The target is a ubiquinol-cytochrome c chaperone domain-containing protein from Alphaproteobacteria, possibly just one domain of it. The site is mostly helical, with hydrophobic side chains interspersed among charged and polar ones, and the binder is a 122-residue nanobody.

Target sequence: MKLFDFFSTKDFSKNASKIYAAVVNQARHPDFYLDFGVPDTPDGRFDMILVHAILVLRRLKRDHEKTADLSQEVFDLIFADLDQNLREMGFGDMGVGKRVKAMAEGFYGRVEAYEKGLADDGTALNEALERNLYRKTSPSPSQTAAIAEYIRDQARHLDTVDIDRLATGNLEFGPPPARLKGAK

Starting nanobody: EVQLVESGGGLVQPGGSLRLSCAASGFTFSVYSMGWFRQAPGQEREFVAWIQPVYPFTYYSDSAKGRFTISRDNAKNTVYLQMNSLKPEDTGVYFCAKSLFDGRSNTAGASWGQGTQVTVSS

The two are predicted to dock like this:
Amino acid sequence: MKLFDFFSTKDFSKNASKIYAAVVNQARHPDFYLDFGVPDTPDGRFDMILVHAILVLRRLKRDHEKTADLSQEVFDLIFADLDQNLREMGFGDMGVGKRVKAMAEGFYGRVEAYEKGLADDGTALNEALERNLYRKTSPSPSQTAAIAEYIRDQARHLDTVDIDRLATGNLEFGPPPARLKGAK
Amino acid sequence: EVQLVESGGGLVQPGGSLRLSCAASGFTFSVYSMGWFRQAPGQEREFVAWIQPVYPFTYYSDSAKGRFTISRDNAKNTVYLQMNSLKPEDTGVYFCAKSLFDGRSNTAGASWGQGTQVTVSS
Repeated sequence: MKLFDFFSTKDFSKNASKIYAAVVNQARHPDFYLDFGVPDTPDGRFDMILVHAILVLRRLKRDHEKTADLSQEVFDLIFADLDQNLREMGFGDMGVGKRVKAMAEGFYGRVEAYEKGLADDGTALNEALERNLYRKTSPSPSQTAAIAEYIRDQARHLDTVDIDRLATGNLEFGPPPARLKGAK
Repeated sequence: EVQLVESGGGLVQPGGSLRLSCAASGFTFSVYSMGWFRQAPGQEREFVAWIQPVYPFTYYSDSAKGRFTISRDNAKNTVYLQMNSLKPEDTGVYFCAKSLFDGRSNTAGASWGQGTQVTVSS
């Protein structure tokens, strides 16, 4: 498979790998799945990784001259990780290739949706999350609102991160999401 | 079927300019990164310029920076390379490429055109 050959020969930098590890670690916080209604499925877990990665890529864009290569590596890492996870789940070469290609082709639409949602305090972010994170599941309005607030907080936090630290792979997200009132 | 068709090459004097075009078909052009590579006789194919589908971010080899400009027109499914201040060392066959991912140094997932000849000579 062409995509498998690309990823199997790709050599990712330490800085890109550290950024991606930080993204994955934050996206796997249990409260997203326990309290906020994010589906605890391979798709839901990947969609959480994707929204966090998009926030990081949005931050790196501000300093494109310094971070362009790093941004490309992080993008490629997202899909290299998806490829590997699908293979570990037992998908065959053609099924993995098709799914990875479809997600990569749809990536820029998600970037545009989240960027639009972050540009104002309206409902566009909630709509982007319902479409791209919750998909066919039915979160409560309070769950969607809580995730939207968390995403806005992380975007603001990342705006304060020193680019020299980020460019060397030293990424720290802000606090994990606050628990919903009365959550289990 | 994916097709990438390069055009616009030719013979030009040092200091001159050329504009290369690559007409693309058979895929959703607007979500693929596109690029240009070149190959001189007896040398390996080398990276020249790369353009992402969004923003769009552009990337150049050291030899191309400041002289060449890559651009794209998603409505026409076409990528361009404007080459100014041409030097004899820019001589070679120029190839268009597409990839979903970084194809600048790893071409395993890339598709290629057949190339267009650029010759810079007095």

All structures and outcomes here are computed from models of the interface, not measured. Residues are numbered sequentially along each chain, not by an antibody scheme.

All three of the nanobody's binding loops meet the target. In CDR1, Val31 and Tyr32 touch target Glu105. CDR2 lies across target Lys61, His64, Ala68, Gln72 and Tyr108, while CDR3 reaches the target's amino-terminal segment and the helical surfaces around Asp76 and Ala104. Each design makes one or two swaps in the template, meaning the best design so far, which at first is the starting nanobody.

## Design 1: Two leucines

In a word, p.Phe57Leu with p.Phe101Leu is predicted to be worse, and by a wide margin. In CDR3, Phe101 nestles among target Leu3, Phe6, Phe7, Phe75, Asp76, Phe79 and Ala104. Leucine no longer reaches Phe6, Asp76 or Ala104, and the neighbouring binder Asp102 loses its salt bridge to target Lys10. In CDR2, Leu57 keeps target His64 but gives up Lys61.

Binder Val54 and Tyr55 gain contact with target Val111, which does not compensate. The smaller side chains probably underfill the interface, though neither swap can be blamed alone.

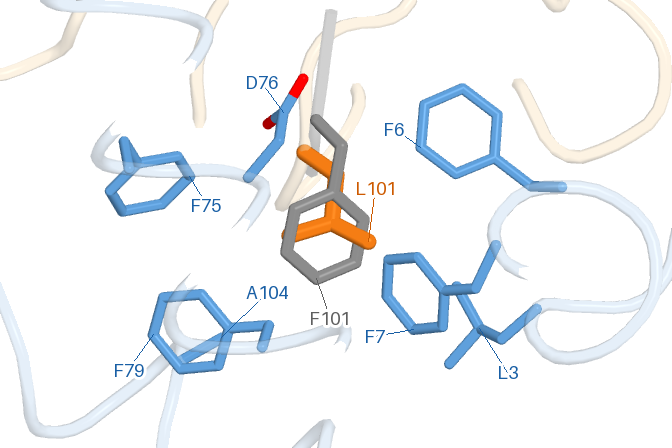
The p.Phe101Leu swap, old side chain in gray and new in orange, is shown with target residues in blue, including Leu3, Phe6, Phe7, Phe75 and Phe79. Each close-up shows one of several predicted models, with close polar atoms joined by dashes; a bond that most other predictions lack is treated as absent in the text.

## Design 2: Positions 55 and 101

As modelled, p.Tyr55Phe with p.Phe101Leu renders the binder less sticky toward the target. Where Tyr55 in CDR2 rests against target Lys61, Phe55 hydrogen-bonds to it through the binder backbone and touches target Leu57 and Val111. Leu101, however, retains only target Leu3 and Phe6. Binder Tyr59 picks up target His64, while binder Tyr32 loses its hydrogen bond to Glu105. Leu101 sheds contacts in both designs, making it the likeliest cause.

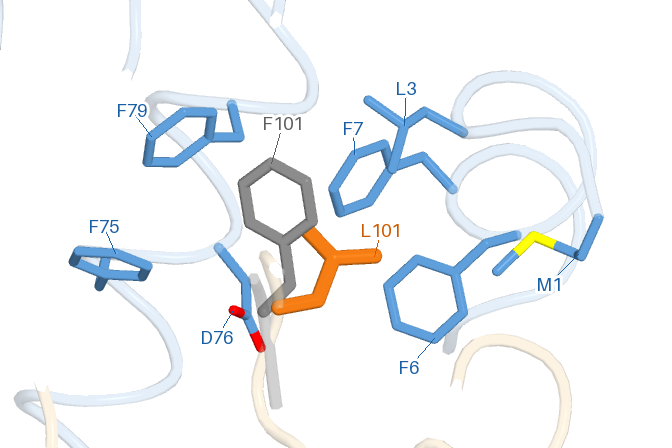
The p.Phe101Leu swap is shown near target Leu3, Phe6, Phe7, Phe75 and Phe79.

## Design 3: Positions 53 and 102

Combining p.Pro53Ile with p.Asp102Ser is predicted to be a strongly affinity-reducing change. In the template, Pro53 of CDR2 leans on target Tyr108. Asp102 of CDR3 pairs with target Lys10, touches Gln72 and makes a backbone hydrogen bond to Asp76. The variant cannot be placed reliably on the target, so its new contacts are unknown, and either swap could be responsible.

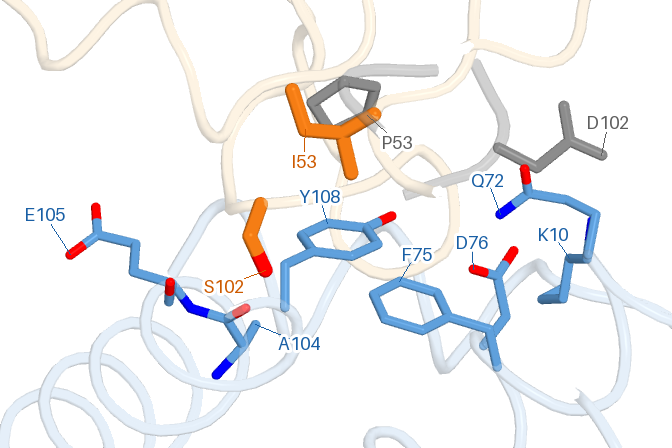
The p.Pro53Ile and p.Asp102Ser swaps are laid onto the template's pose beside target Lys10, Gln72, Asp76 and Tyr108.

## Design 4: Serine at 102

The model suggests that p.Asp102Ser alone severely hinders recognition of the target. Again no dependable complex emerges, so this swap is damaging even with Pro53 intact. Binder Asp102 lies close to target Asp76, and removing one of two neighbouring negative charges might seem helpful. The result implies that what aspartate supplies, probably the salt bridge to target Lys10, outweighs that repulsion.

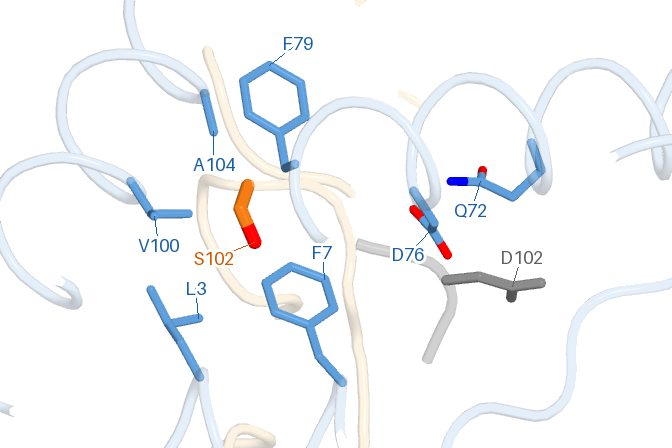
The p.Asp102Ser swap is laid onto the template's pose near target Phe7, Gln72, Asp76 and Phe79.

## Design 5: Serine at 101

The short verdict on p.Phe101Ser is that predicted binding is far worse. A small polar side chain replaces the ring that sits among target Phe6, Phe7, Phe75 and Phe79, and the binder's position becomes uncertain. Serine would presumably leave this hydrophobic pocket largely empty, consistent with the thinner packing seen with leucine.

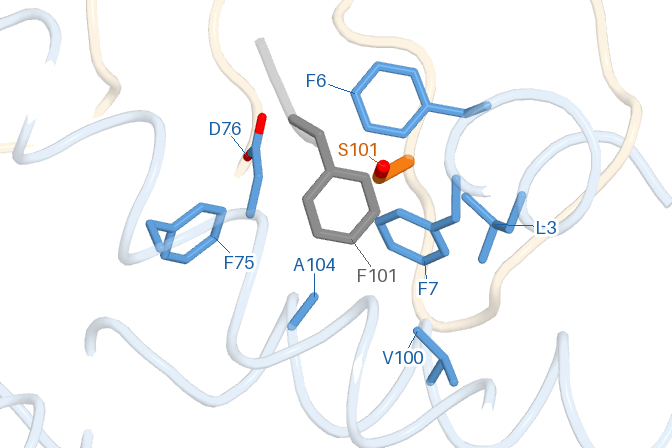
The p.Phe101Ser swap is overlaid on the template's pose among target Leu3, Phe6, Phe7 and Phe75.

## Design 6: Asparagine at 102

In the prediction, p.Asp102Asn leaves the binder far less sticky toward the target, with no trustworthy bound arrangement. Asparagine has nearly the size and shape of aspartate and can still hydrogen-bond, but it cannot form a salt bridge with target Lys10. The comparison points to charge as the important property.

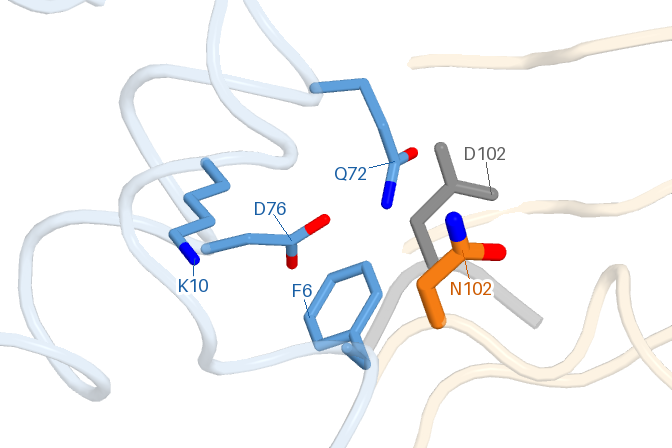
The p.Asp102Asn swap is shown with target Phe6, Lys10, Gln72 and Asp76.

## Design 7: Proline at 102

The p.Asp102Pro swap greatly reduces predicted affinity, and the model settles on no convincing complex. Proline lacks the charge that pairs with target Lys10, as well as the backbone amide hydrogen that probably bonds to target Asp76. Its ring may also distort CDR3, although serine and asparagine fare badly without any such constraint.

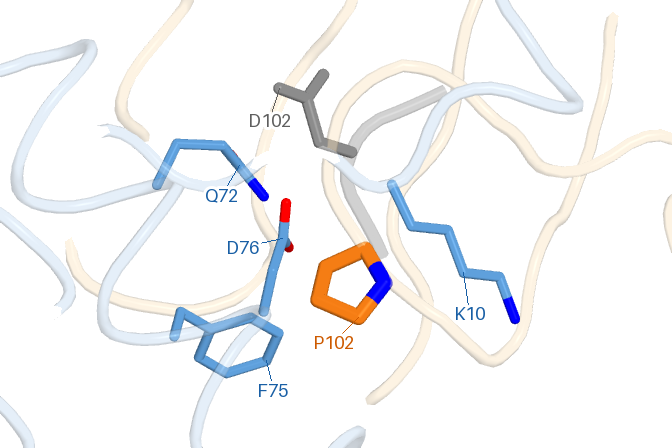
The p.Asp102Pro swap is shown with target Lys10, Gln72, Phe75 and Asp76.

## Design 8: Positions 50 and 106

Modelling suggests that p.Trp50Tyr with p.Asn106Trp greatly hinders recognition. In the template, Trp50 of CDR2 only grazes target Gln72, and Asn106 of CDR3 lies against target Phe6. The variant has no reliable placement, and these modest contacts do not explain so large a loss.

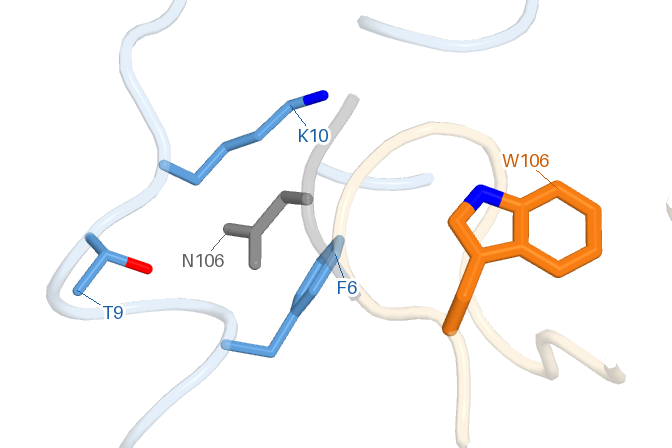
The p.Asn106Trp swap is laid onto the template's pose beside target Phe6, Thr9 and Lys10.

## Design 9: Arginine at 58

Summed up in a word, the prediction for p.Thr58Arg is neutral. Thr58 in CDR2 just brushes target His64, whereas Arg58 hydrogen-bonds to it through the binder backbone. That bond does not use arginine's charged tip, which may be why little changes. The starting nanobody remains the template.

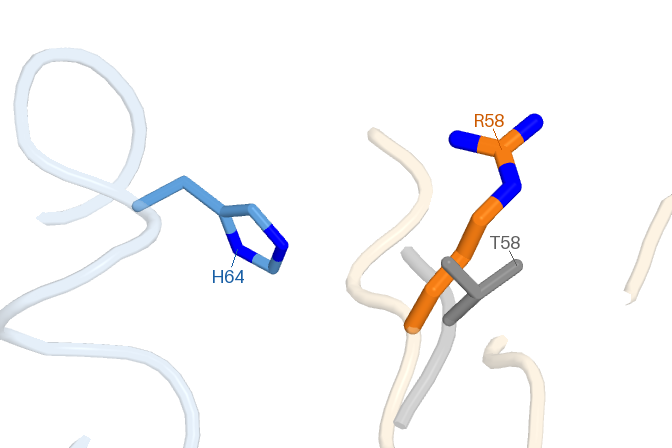
The p.Thr58Arg swap is shown next to target His64.

## Design 10: Isoleucine at 59

As modelled, p.Tyr59Ile renders the binder stickier toward the target. Tyr59 in CDR2 touches target Ala68 and hydrogen-bonds to its backbone. Isoleucine gives up the bond but lies against both Ala68 and Asp69. Elsewhere, binder Trp50 gains a hydrogen bond to target Gln72, and binder Val54 and Tyr55 reach target Val111.

The shorter, branched side chain may let the whole loop sit more closely, repaying the lost bond. This design becomes the template, and p.Tyr59Ile is carried forward.

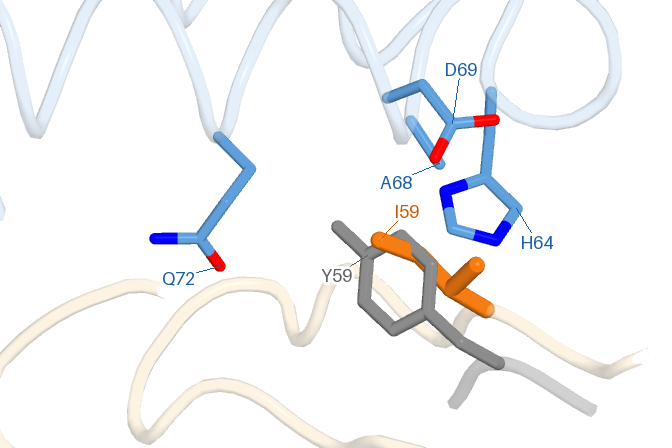
The p.Tyr59Ile swap is shown with target His64, Ala68, Asp69 and Gln72.

## Design 11: Serine at 102 alongside Ile59

On the new template, p.Asp102Ser is again predicted to be strongly affinity-reducing. It removes the charge that pairs with target Lys10, and no credible binding position is found. Evidently the added CDR2 contacts cannot make up for this loss in CDR3.

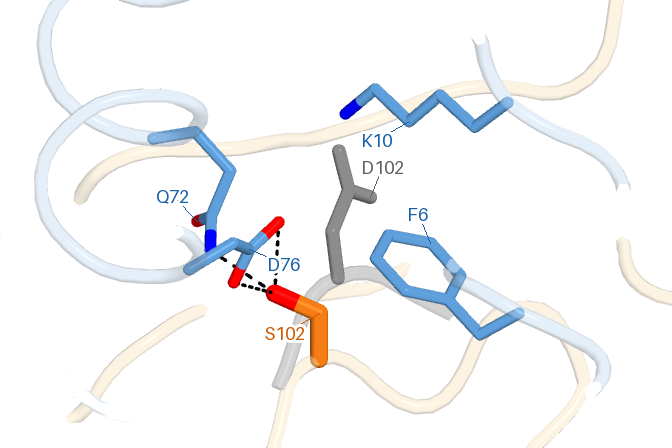
The p.Asp102Ser swap is shown with target Phe6, Lys10, Gln72 and Asp76.

## Design 12: Isoleucine at 54

The model suggests that p.Val54Ile has little effect on recognition. At this CDR2 position, isoleucine touches target Tyr108 and Val111 just as valine does. Binder Val31 gains contact with Tyr108, while binder Pro56 loses a backbone hydrogen bond to target Lys61. One extra carbon appears to reach nothing new, and the swap is not kept.

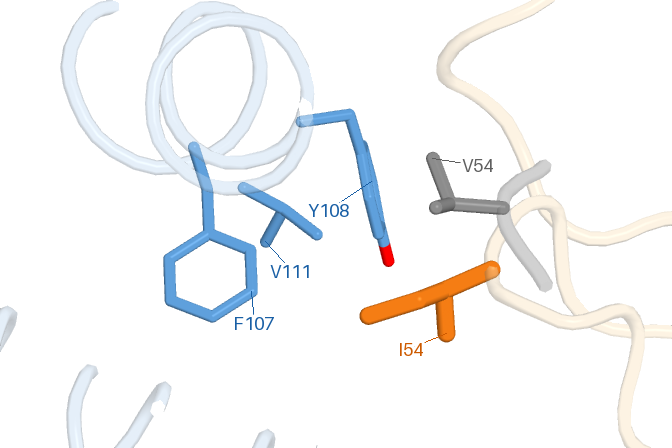
The p.Val54Ile swap is shown beside target Phe107, Tyr108 and Val111.

## Design 13: Positions 54 and 109

In a word, p.Val54Phe with p.Gly109Met is predicted to be better. Phe54 keeps target Tyr108 and Val111 and extends to Leu57, Phe75 and Phe107, a hydrophobic group well suited to an aromatic ring. In CDR3, Gly109 scarcely meets target Met1, whereas methionine lays a flexible, nonpolar chain against target Leu3 and Phe6. Binder Val31 also gains target Tyr108, and binder Tyr55 hydrogen-bonds to the backbone of target Ile54.

Both swaps plausibly bury more hydrophobic surface, but their contributions cannot be separated. Both join p.Tyr59Ile in the template.

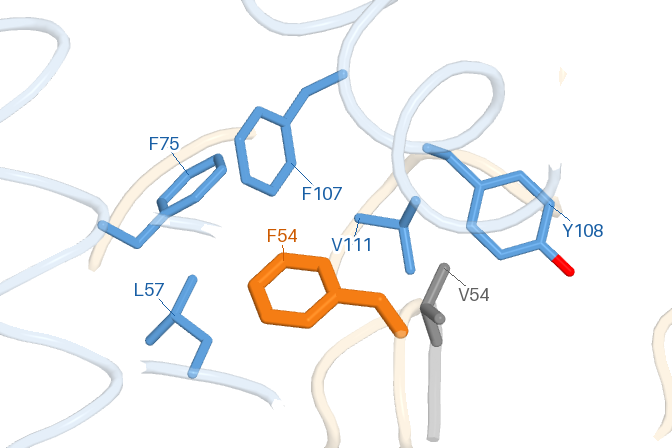
The p.Val54Phe swap is shown among target Leu57, Phe75, Phe107, Tyr108 and Val111.

## Design 14: Positions 32 and 101

Together, p.Tyr32Leu and p.Phe101Ser are expected to make the binder far less sticky, and the model cannot position it with confidence. Leucine lacks the hydroxyl that Tyr32 in CDR1 can offer target Glu105, and serine removes the ring from the target's phenylalanine-rich pocket. Since p.Phe101Ser is very damaging alone in the starting nanobody, this result says little about position 32.

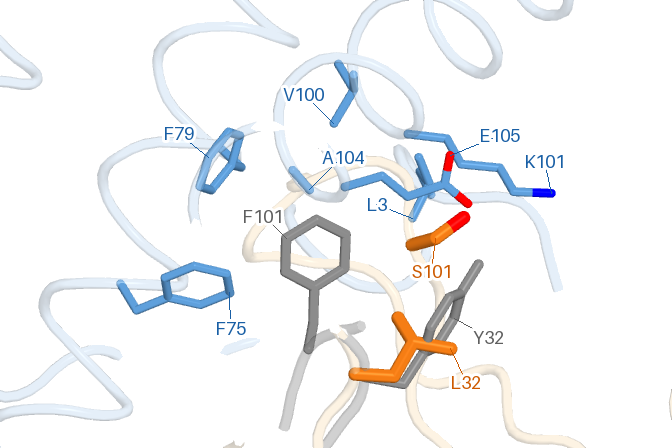
The p.Tyr32Leu and p.Phe101Ser swaps are overlaid on the template's pose near target Leu3, Phe75, Phe79 and Glu105.

## Design 15: Positions 53 and 100

Pairing p.Pro53Ile with p.Leu100Thr sharply reduces computed affinity and leaves the bound arrangement unresolved. Binder Pro53 now makes only glancing contact with target Tyr108, but its rigid ring may shape CDR2. Leu100 of CDR3 rests on target Lys101, Ala104 and Glu105, a surface that the shorter, more polar threonine would probably cover less well. Either change, or both, could account for the loss.

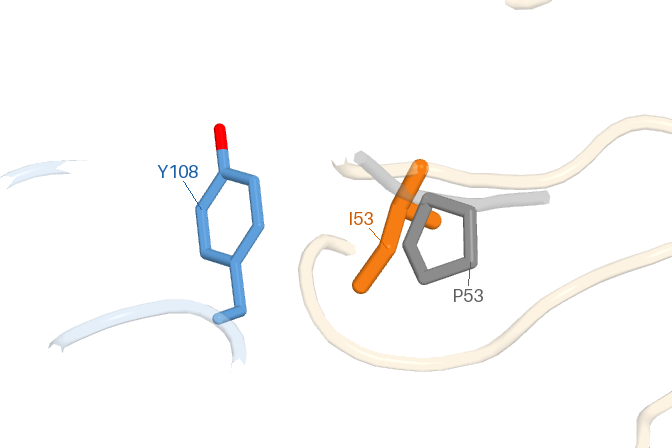
The p.Pro53Ile swap is laid onto the template's pose beside target Tyr108.

## Design 16: Two glutamates

Modelling suggests that p.Phe54Glu with p.Tyr55Glu severely hinders recognition. In the template, Phe54 occupies a hydrophobic patch, while Tyr55 lies along target Leu57, Arg58, Lys61, Val111 and Glu115, hydrogen-bonding to Glu115 and the Ile54 backbone. The variant yields no reliable complex to inspect. Burying negative charge, and bringing it near target Glu115, probably costs more than attraction to Arg58 or Lys61 could return.

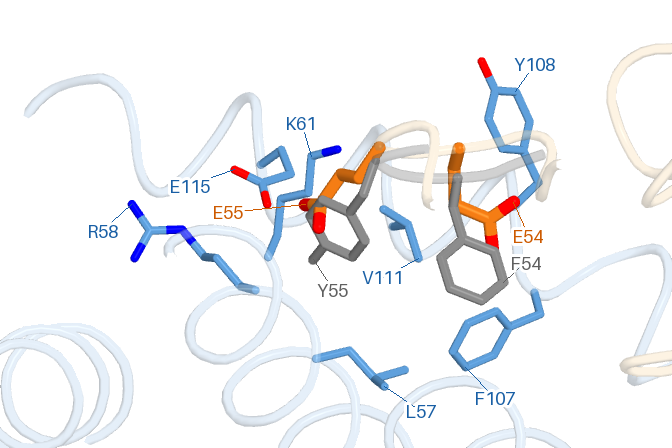
The p.Phe54Glu and p.Tyr55Glu swaps are overlaid on the template's pose near target Leu57, Arg58, Lys61, Val111 and Glu115.

## Design 17: Positions 31 and 106

The one-word prediction for p.Val31Phe with p.Asn106Arg is worse. Val31 in CDR1 touches target Glu105 and Tyr108, but the larger phenylalanine keeps only Glu105. Asn106 in CDR3 lies against target Met1 and Phe6, whereas arginine finds no consistent partner. Binder Ile59 also loses target Asp69. The added bulk seems to fit less well, though neither swap is tested alone, and the template is unchanged.

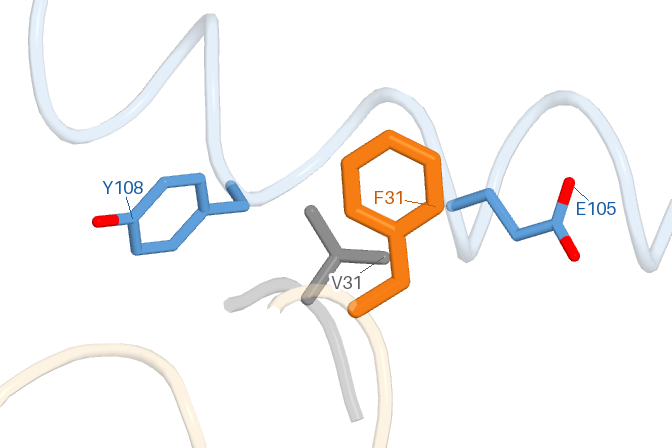
The p.Val31Phe swap is shown with target Glu105 and Tyr108.

## What the target wants from a binder

The best design overall is design 13, which carries p.Val54Phe, p.Tyr59Ile and p.Gly109Met. It is predicted to bind far better than the starting nanobody, and its interface is modelled with confidence.

Final nanobody: EVQLVESGGGLVQPGGSLRLSCAASGFTFSVYSMGWFRQAPGQEREFVAWIQPFYPFTIYSDSAKGRFTISRDNAKNTVYLQMNSLKPEDTGVYFCAKSLFDGRSNTAMASWGQGTQVTVSS

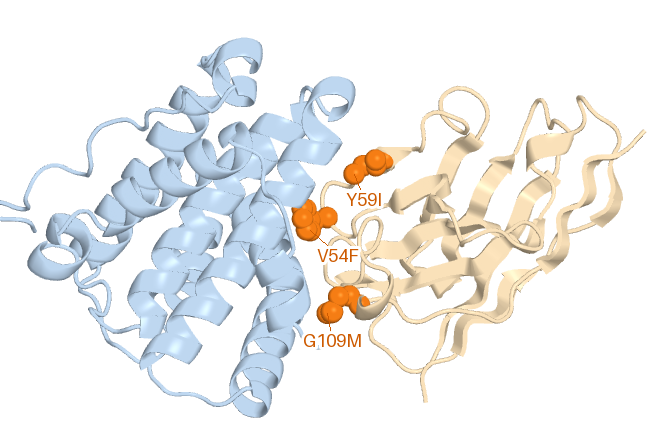
The whole final complex shows the target in pale blue and the binder in pale orange, with the side chains from p.Val54Phe, p.Tyr59Ile and p.Gly109Met as orange spheres.

The predictions favor a CDR3 anchored by a large aromatic side chain at 101, set among the target's phenylalanines, and a negative charge at 102, facing target Lys10. In CDR2, they favor compact, nonpolar isoleucine over tyrosine at 59. They also favor, as a pair, an aromatic ring at 54 for the patch around target Phe107 and methionine at 109 for target Leu3 and Phe6.

Polar contacts surround this packing in the model, although their individual worth is untested. Binder Tyr32 bonds to target Glu105, Trp50 and Gln52 to target Gln72, Tyr55 to target Glu115, and Arg104 to target Asp69.

The predictions argue against shrinking binder Phe101, neutralizing Asp102 even with a similarly shaped residue, or placing acids at both 54 and 55. Replacing Pro53 or enlarging Asn106 also looks unfavorable, though that evidence comes only from paired swaps. Extra size appears most useful where it reaches new hydrophobic surface on the target.